Q: The target is 6,7-dimethyl-8-ribityllumazine synthase.

Target sequence: MTDGFAISLVVGAFHRESCETMVSEALSVASALGLDVRDEVWVPGSMEKPLATKRLLERDDIDAVVVLGIIERGETAHGHVMGQAVIQALINLQLETNKPVGVGILGPDILPEQIPPRLGPYAQSAVRAVHAMLIP

Starting minibinder: GAEEARAEIAELLAELDEMIAEVEEVAAEREAEGLPKVSNARIMQEQDPDALPEAIDKYERAHDLHTQIDPDDGDEVTRVHIEITAAYMAYRRR

Modelled complex:
């Protein structure tokens, strides 16, 4: 690894098989870009992502976090509201810590048939976006 | 569709750029007066308490629209993702 930046992954366990695909894609791109992936933190669902991300961003040895997951339309009575709140919380963490957060969360307004074709491209783009913000 | 989502994202990012430019002018004035350095987000909040919530809402909306881009065009997905992320970092640079 050549660029010396360290990142961590936060992954929601909802849609576990799909999220394992997203992690695999993210790890592949991170390796190709020379990023050091320090942690792969799995949390039960999207409500747990902001705290996990915050704890990682507060570490001096972590330069960025990539957050992966799926928030499906109609998952819960309040799934859409939860999704917006989680995404806004992650955006705010980036601003508060002055560290990039790659938001590779599909949804909250996504249908099941839309998920498979997006797993690769959106996991990859979240890592690439973080990398772009880290290089001078 | 995807073309409309990209156009709306571009408009949101342009609005955010204008908000940042105003904040950076204030930051420059503070530095010239010898005042302590504070983040652009802090300046935005002090100038207008509604501005920071509005900026966060614009970023969140841009993220929602980003998920509507054609996934088969991976270069475009990545390009737009970088643009959105770069806009977030503007509040922390300079």
């Amino acid at each position: 690894m050549t660029d010396g930046f360290a990142i961590s992954l936060v992954v929601g366990a909802f849609h576990r098989e799909s999220c394992e695909t997203m992690v695999s894609e993210a790890l592949s791109v991170a390796s190709a870009l020379g990023l050091d992936v320090r942690d792969e933190v799995w949390v039960p669902g999207s409500m747990e992502k902001p705290l996990a991300t915050k704890r990682l961003l507060e570490r001096d040895d972590i330069d960025a976090v990539v957050v992966l997951g799926i928030i499906e339309r109609g998952e819960t009575a309040h799934g859409h509201v939860m999704g917006q709140a989680v995404i806004q919380a992650l955006i705010n963490l980036q601003l508060e810590t002055n560290k990039p957060v790659g938001v590779g969360i599909l949804g909250p307004d996504i249908l099941p048939e839309q998920i498979p074709p997006r797993l690769g491209p959106y996991a990859q783009s979240a890592v690439r976006a973080v990398h772009a913000m880290l290089i001078p | 569709g995807a073309e409309e989502a990209r156009a709306e994202i571009a408009e949101l990012l342009a609005e955010l750029d204008e908000m940042i430019a105003e904040v950076e002018e204030v930051a420059a004035e503070r530095e010239a007066e010898g005042l302590p350095k504070v983040s652009n987000a802090r300046i935005m909040q002090e100038q207008d308490p509604d501005a920071l919530p509005e900026a966060i809402d614009k970023y969140e909306r841009a993220h929602d629209l980003h998920t509507q881009i054609d996934p088969d065009d991976g270069d475009e997905v990545t390009r737009v993702h970088i643009e959105i992320t770069a806009a977030y970092m503007a509040y922390r640079r300079r």

A: All structures and outcomes here are computed rather than measured, so real binding may differ.

Q: Suppose the first trial introduces D57H/H81L into the binder. What happens to binding?

A: It is predicted to weaken. Originally, binder Asp57 hydrogen-bonds to target Gln88, while binder His81 hydrogen-bonds to target Ser125 and rests against Ala126 and Ala129. The variant cannot be placed reliably on the target. Losing those bonds may be the cause, but neither mutation can be blamed alone. The start remains the reference, the best design so far, on which each trial builds.

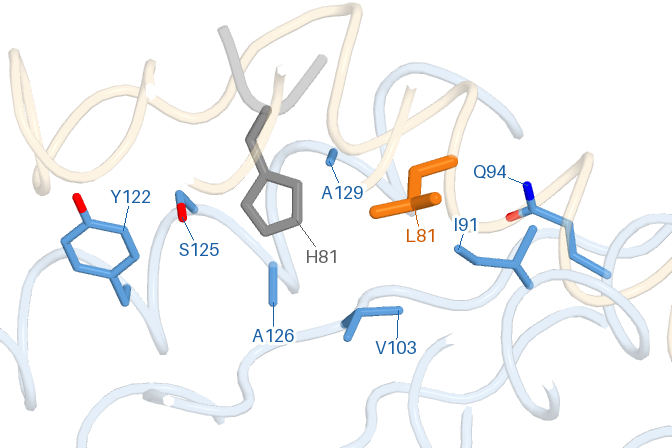
H81L, with the variant laid onto the earlier pose, shows the old side chain in gray, the new in orange, and target residues including Ser125, Ala126 and Ala129 in blue. Dashes in these pictures mark polar contacts in a single prediction; the discussion ignores those that don't recur across predictions.

Q: After I82L, does the binder hold the target more or less avidly?

A: Less avidly, the prediction suggests. Ile82, in the binder's fourth helix, sits against target Ala129 and Ala132, and with leucine no dependable binding arrangement emerges. Both are hydrophobic and equal in size, so shape probably matters here.

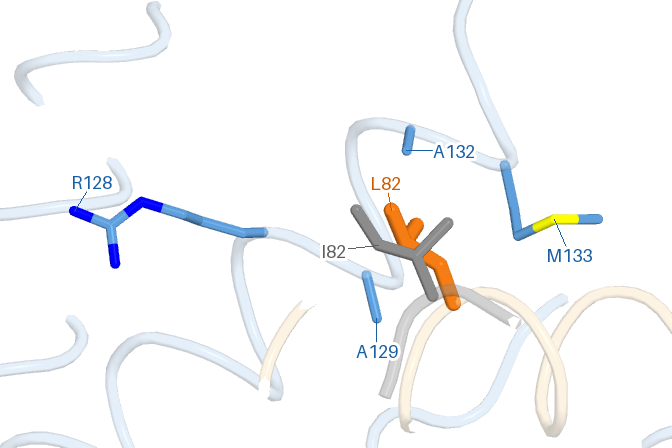
I82L is shown with target Arg128, Ala129, Ala132 and Met133.

Q: In your opinion, does H63R push affinity up or down?

A: Down, as modelled. His63, in the binder's third helix, lies against target Ile87 and Val103. Arginine leaves the binder's placement uncertain, perhaps because a long, charged side chain suits that nonpolar patch poorly.

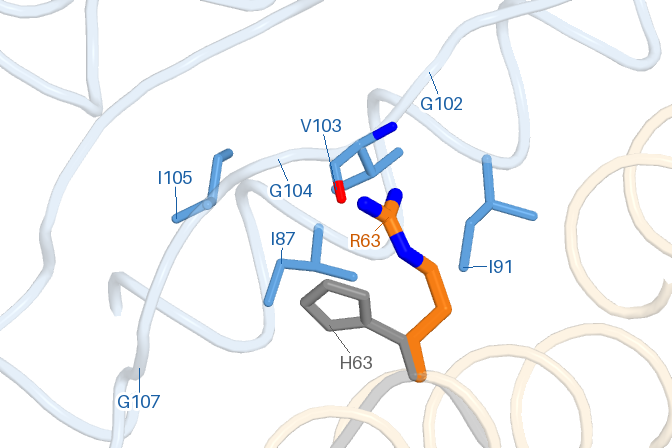
H63R is overlaid on the earlier pose, near target Ile87, Ile91 and Val103.

Q: What would you expect Y88V to do to binding strength, if anything?

A: I would expect it to strengthen binding greatly. Binder Tyr88 contacts target Ile91 and Gln94; valine keeps both and adds Leu95. Elsewhere, binder Gln68 gains a hydrogen bond to the backbone of target Asp109. A compact side chain may let the fourth helix settle better than the bulky ring does. This variant becomes the reference.

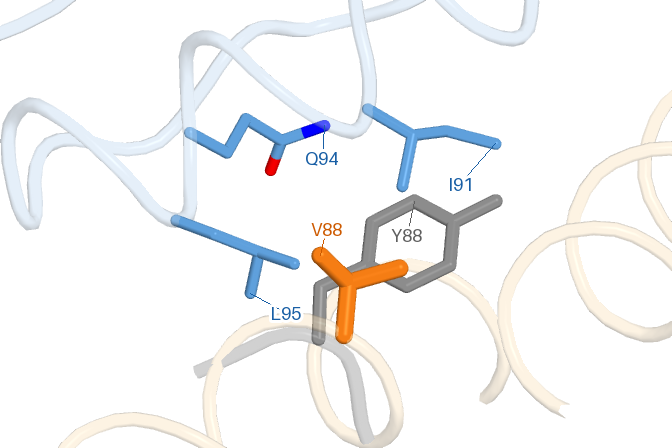
Y88V is shown with target Ile91, Gln94 and Leu95.

Q: Tell me if V77L compromises binding.

A: Yes, predicted binding suffers. Binder Val77 touches target Tyr122, and leucine also reaches Pro121 and Ser125. Binder Pro71 gains contact with target Pro121 too, but binder Gln68 loses its bond to target Asp109. The extra bulk may shift the binder, so Val77 stays.

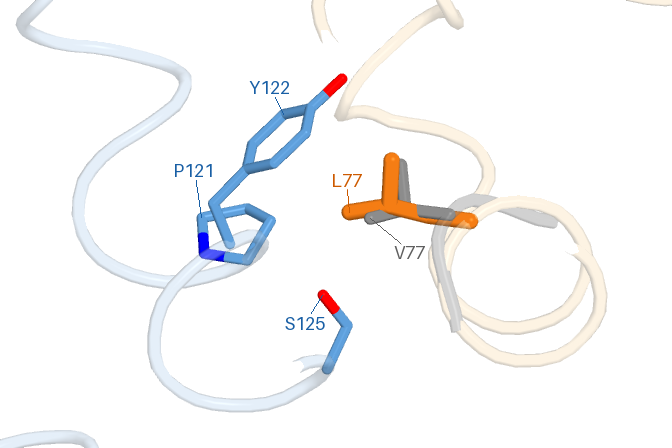
V77L appears beside target Pro121, Tyr122 and Ser125.

Q: Suppose the binder carries D57E/H66L. What happens?

A: Binding is expected to weaken. Binder Asp57 hydrogen-bonds to target Gln88, whereas the longer glutamate finds no lasting partner. Binder Leu66 keeps histidine's packing and backbone hydrogen bond with target Tyr122, and binder Tyr91 gains contact with target Leu95. The lost bond is a plausible cause, though the trial does not separate the mutations. Neither is kept.

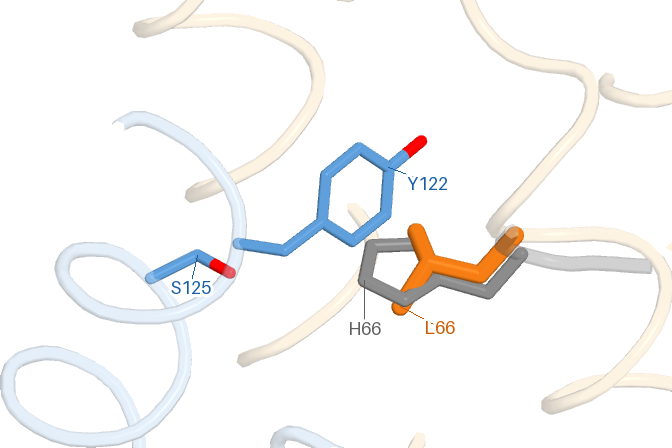
H66L is shown with target Tyr122 and Ser125.

Q: After P71W, is binding tighter or looser?

A: Far looser, by prediction. Pro71, in a binder loop, nestles against target Pro117 and Arg118, and the tryptophan variant has no trustworthy placement. Proline's rigid ring may shape the loop, or tryptophan may simply be too large.

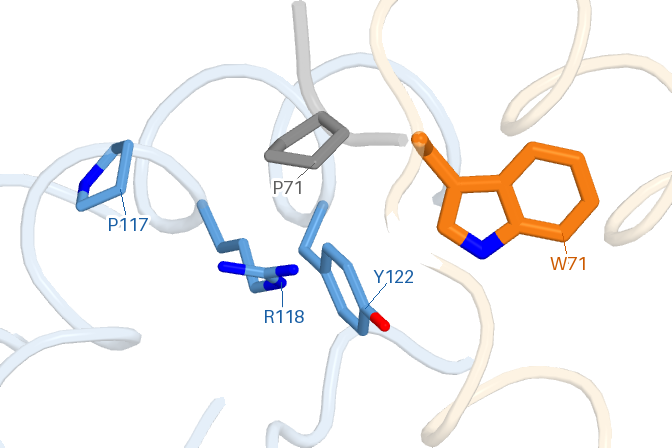
P71W appears beside target Pro117, Arg118 and Tyr122.

Q: Does R92A move affinity up or down?

A: Sharply up, as computed. In the reference, binder Arg92 leans on target Asn98; alanine keeps that contact and also meets Leu95. A small, helix-favoring residue may fit beside this leucine better than a long, charged one. R92A joins Y88V in the reference.

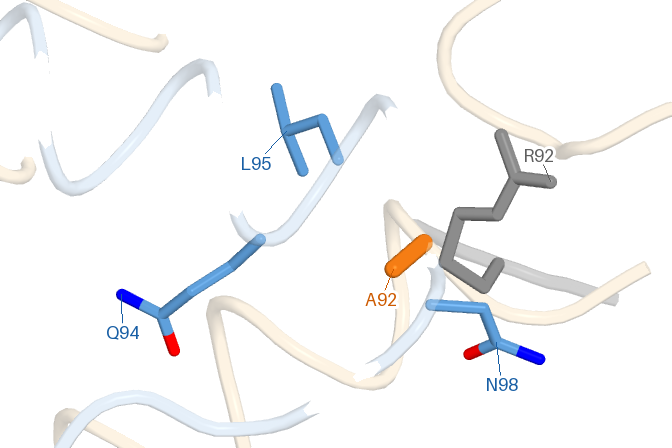
R92A is shown with target Gln94, Leu95 and Asn98.

Q: What do you expect from E60H/A92R?

A: Much weaker predicted binding. Binder His60 touches target Gln84, Ile87 and Gln88, just as glutamate does, while restoring binder Arg92 gives up target Leu95. That reversal undoes a large gain and could explain the drop, leaving histidine's own effect unclear. The reference stands.

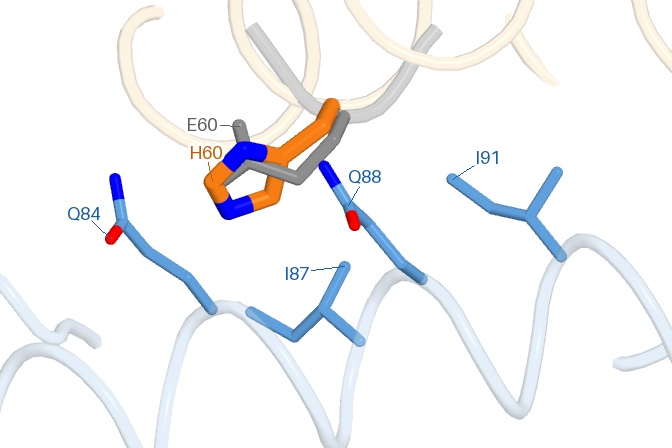
E60H appears with target Gln84, Ile87, Gln88 and Ile91.

Q: Does T85W compromise binding?

A: Yes, severely, in the prediction. Binder Thr85 rests on target Met133, whereas tryptophan reaches Ile91, Gln94 and Val103 instead. Binder Met89 also picks up target Gln94. Despite the new contacts, the large ring may disturb how the fourth helix sits. Threonine stays.

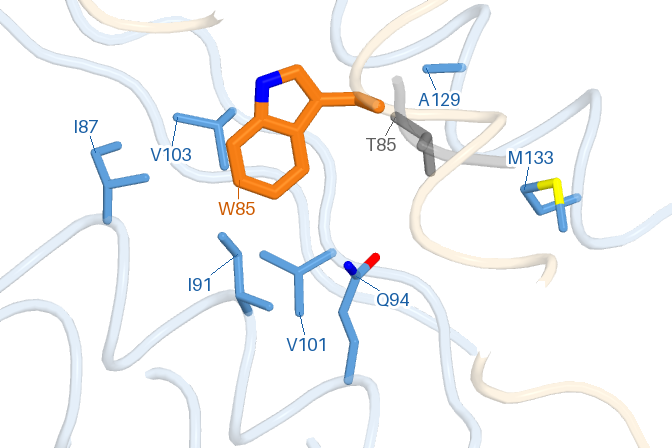
T85W is shown among target Ile91, Gln94, Val103 and Met133.

Q: If M89Y is introduced, what happens to binding?

A: It is predicted to weaken greatly. Binder Met89 lies along target Asn98, Lys99, Pro100 and Met133. Tyrosine keeps these and adds a hydrogen bond to the Asn98 backbone, but binder Ile56 loses target Leu95. Flexible methionine, which is retained, may follow this surface better than a rigid ring.

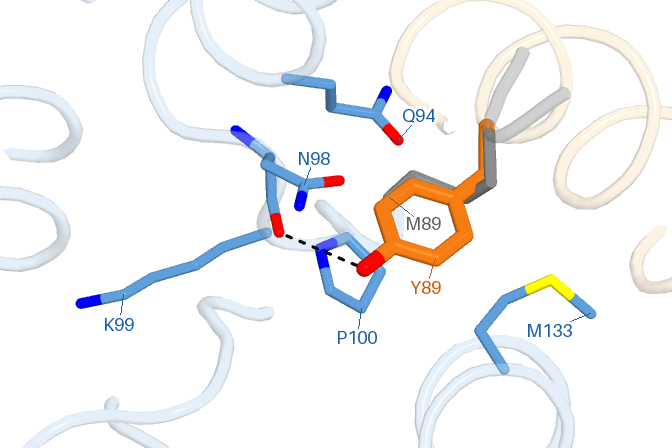
M89Y appears beside target Asn98, Lys99, Pro100 and Met133.

Q: After A92L, does the binder bind more or less avidly?

A: Much less avidly, as modelled. Binder Ala92 touches target Leu95 and Asn98; leucine touches Gln94 and Leu95. Meanwhile, binder Ile56 loses target Leu95, and binder Met89 loses target Asn98. Together with the arginine result, this suggests that small size matters here, beyond the absence of charge. Alanine stays.

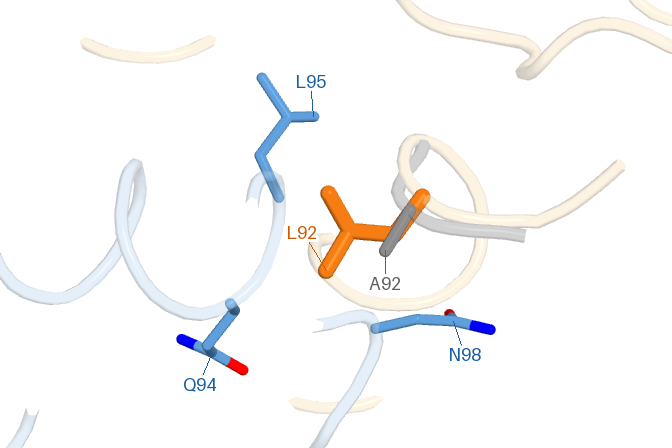
A92L is shown with target Gln94, Leu95 and Asn98.

Q: Which way do you think A41G pushes affinity?

A: Down, by prediction. Ala41, in the binder's second helix, touches target Leu95, while glycine makes no persistent contact. Binder Met89 gains target Gln94, apparently without compensating. Removing the methyl group may cost both packing and helix stability, so the reference is unchanged.

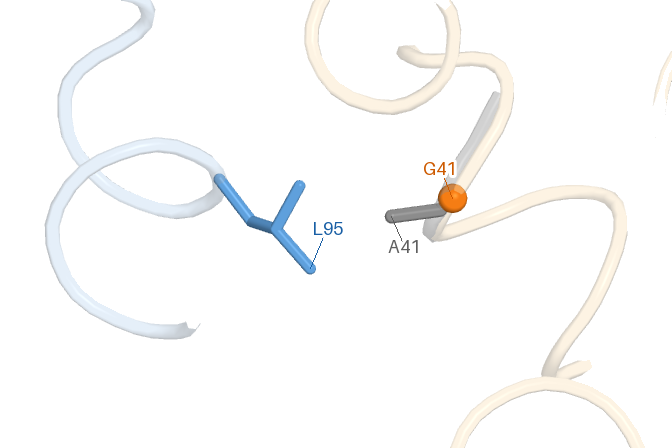
A41G appears next to target Leu95.

Q: What should I56M do to binding strength?

A: Little or nothing is expected. Binder Ile56 contacts target Gln88, Ile91 and Leu95, and methionine trades Leu95 for Asn92. The exchange seems roughly even, and the reference keeps isoleucine.

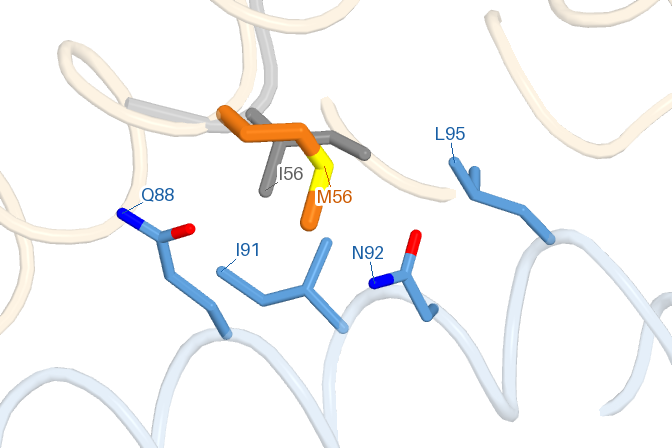
I56M is shown with target Gln88, Ile91, Asn92 and Leu95.

Q: Tell me whether Y59L/D64I compromises binding.

A: No, it is predicted to strengthen it. Binder Leu59 keeps tyrosine's contact with target Ile91. Binder Asp64 only grazes target Gly107 and Pro108, whereas isoleucine settles against Ile87 and Pro108. Binder Glu60 gains hydrogen bonds to target Gln84 and Gln88, though binder Ala92 loses target Asn98. Replacing a charge beside nonpolar residues plausibly helps, but the credit belongs to the pair. Both enter the reference.

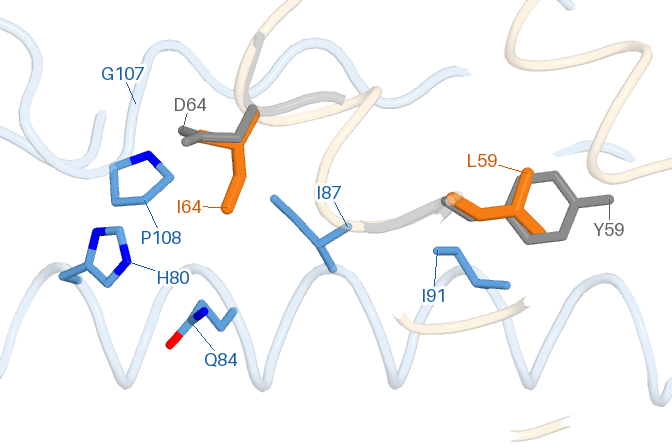
Y59L/D64I appears with target Gln84, Ile87, Ile91, Gly107 and Pro108.

Q: Suppose Y91V is added. What happens to binding?

A: The prediction shows hardly any change. Binder Tyr91 just brushes target Leu95, and valine packs against it. That fuller contact brings no evident benefit, so tyrosine stays.

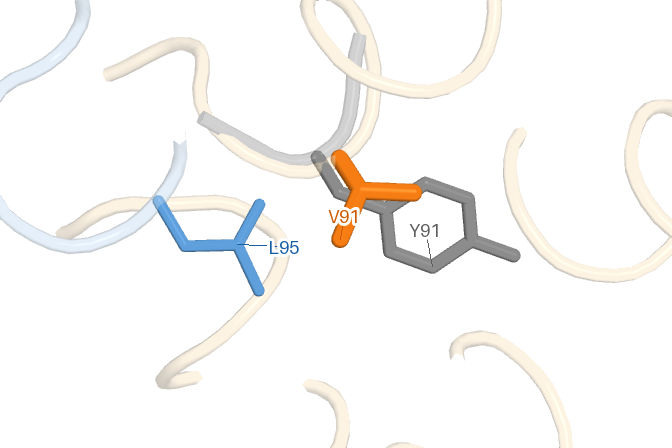
Y91V is shown beside target Leu95.

Q: Which design comes out best overall?

A: The one carrying Y59L/D64I/Y88V/R92A, which has a confidently modelled interface and is predicted to bind far better than the start.

Its sequence: GAEEARAEIAELLAELDEMIAEVEEVAAEREAEGLPKVSNARIMQEQDPDALPEAIDKLERAHILHTQIDPDDGDEVTRVHIEITAAVMAYARR

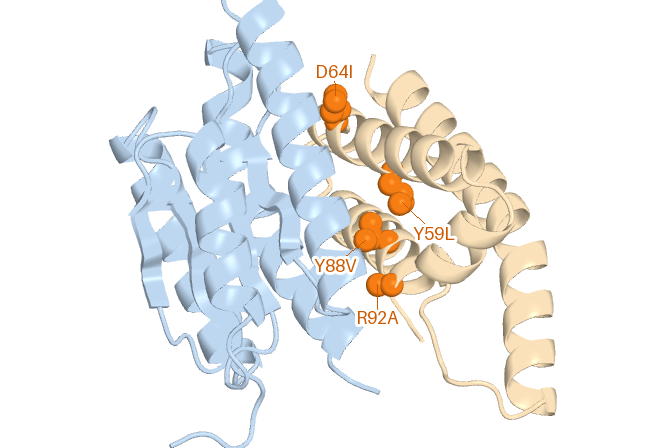
The final complex shows the target in pale blue and the binder in pale orange, with side chains that differ from the start as orange spheres.

Q: What does this target want from a binder?

A: The predictions favor an interface carried mainly by two helices. On the binder's third helix, nonpolar Ile56, Leu59 and Ile64, together with His63, cover target Ile87, Ile91 and their neighbors. Acidic binder residues Asp57 and Glu60 hydrogen-bond to the nearby target glutamines. The following binder loop keeps Pro71 against target Pro117 and Arg118.

On the fourth helix, binder His81 supplies a hydrogen bond to target Ser125, and binder Ile82 fits against target Ala129 and Ala132. The favored binder residues around them are compact Val77, Thr85 and Val88, flexible Met89 and small Ala92. Binder Ala41 adds contact with target Leu95.

The predictions argue against large aromatic rings at binder positions 71, 85, 88 and 89, arginine at 63, leucine at 77 or 82, glycine at 41, and long side chains at 92. Added contacts alone are a poor guide, since several bulkier variants touch more of the target yet are predicted to bind less well.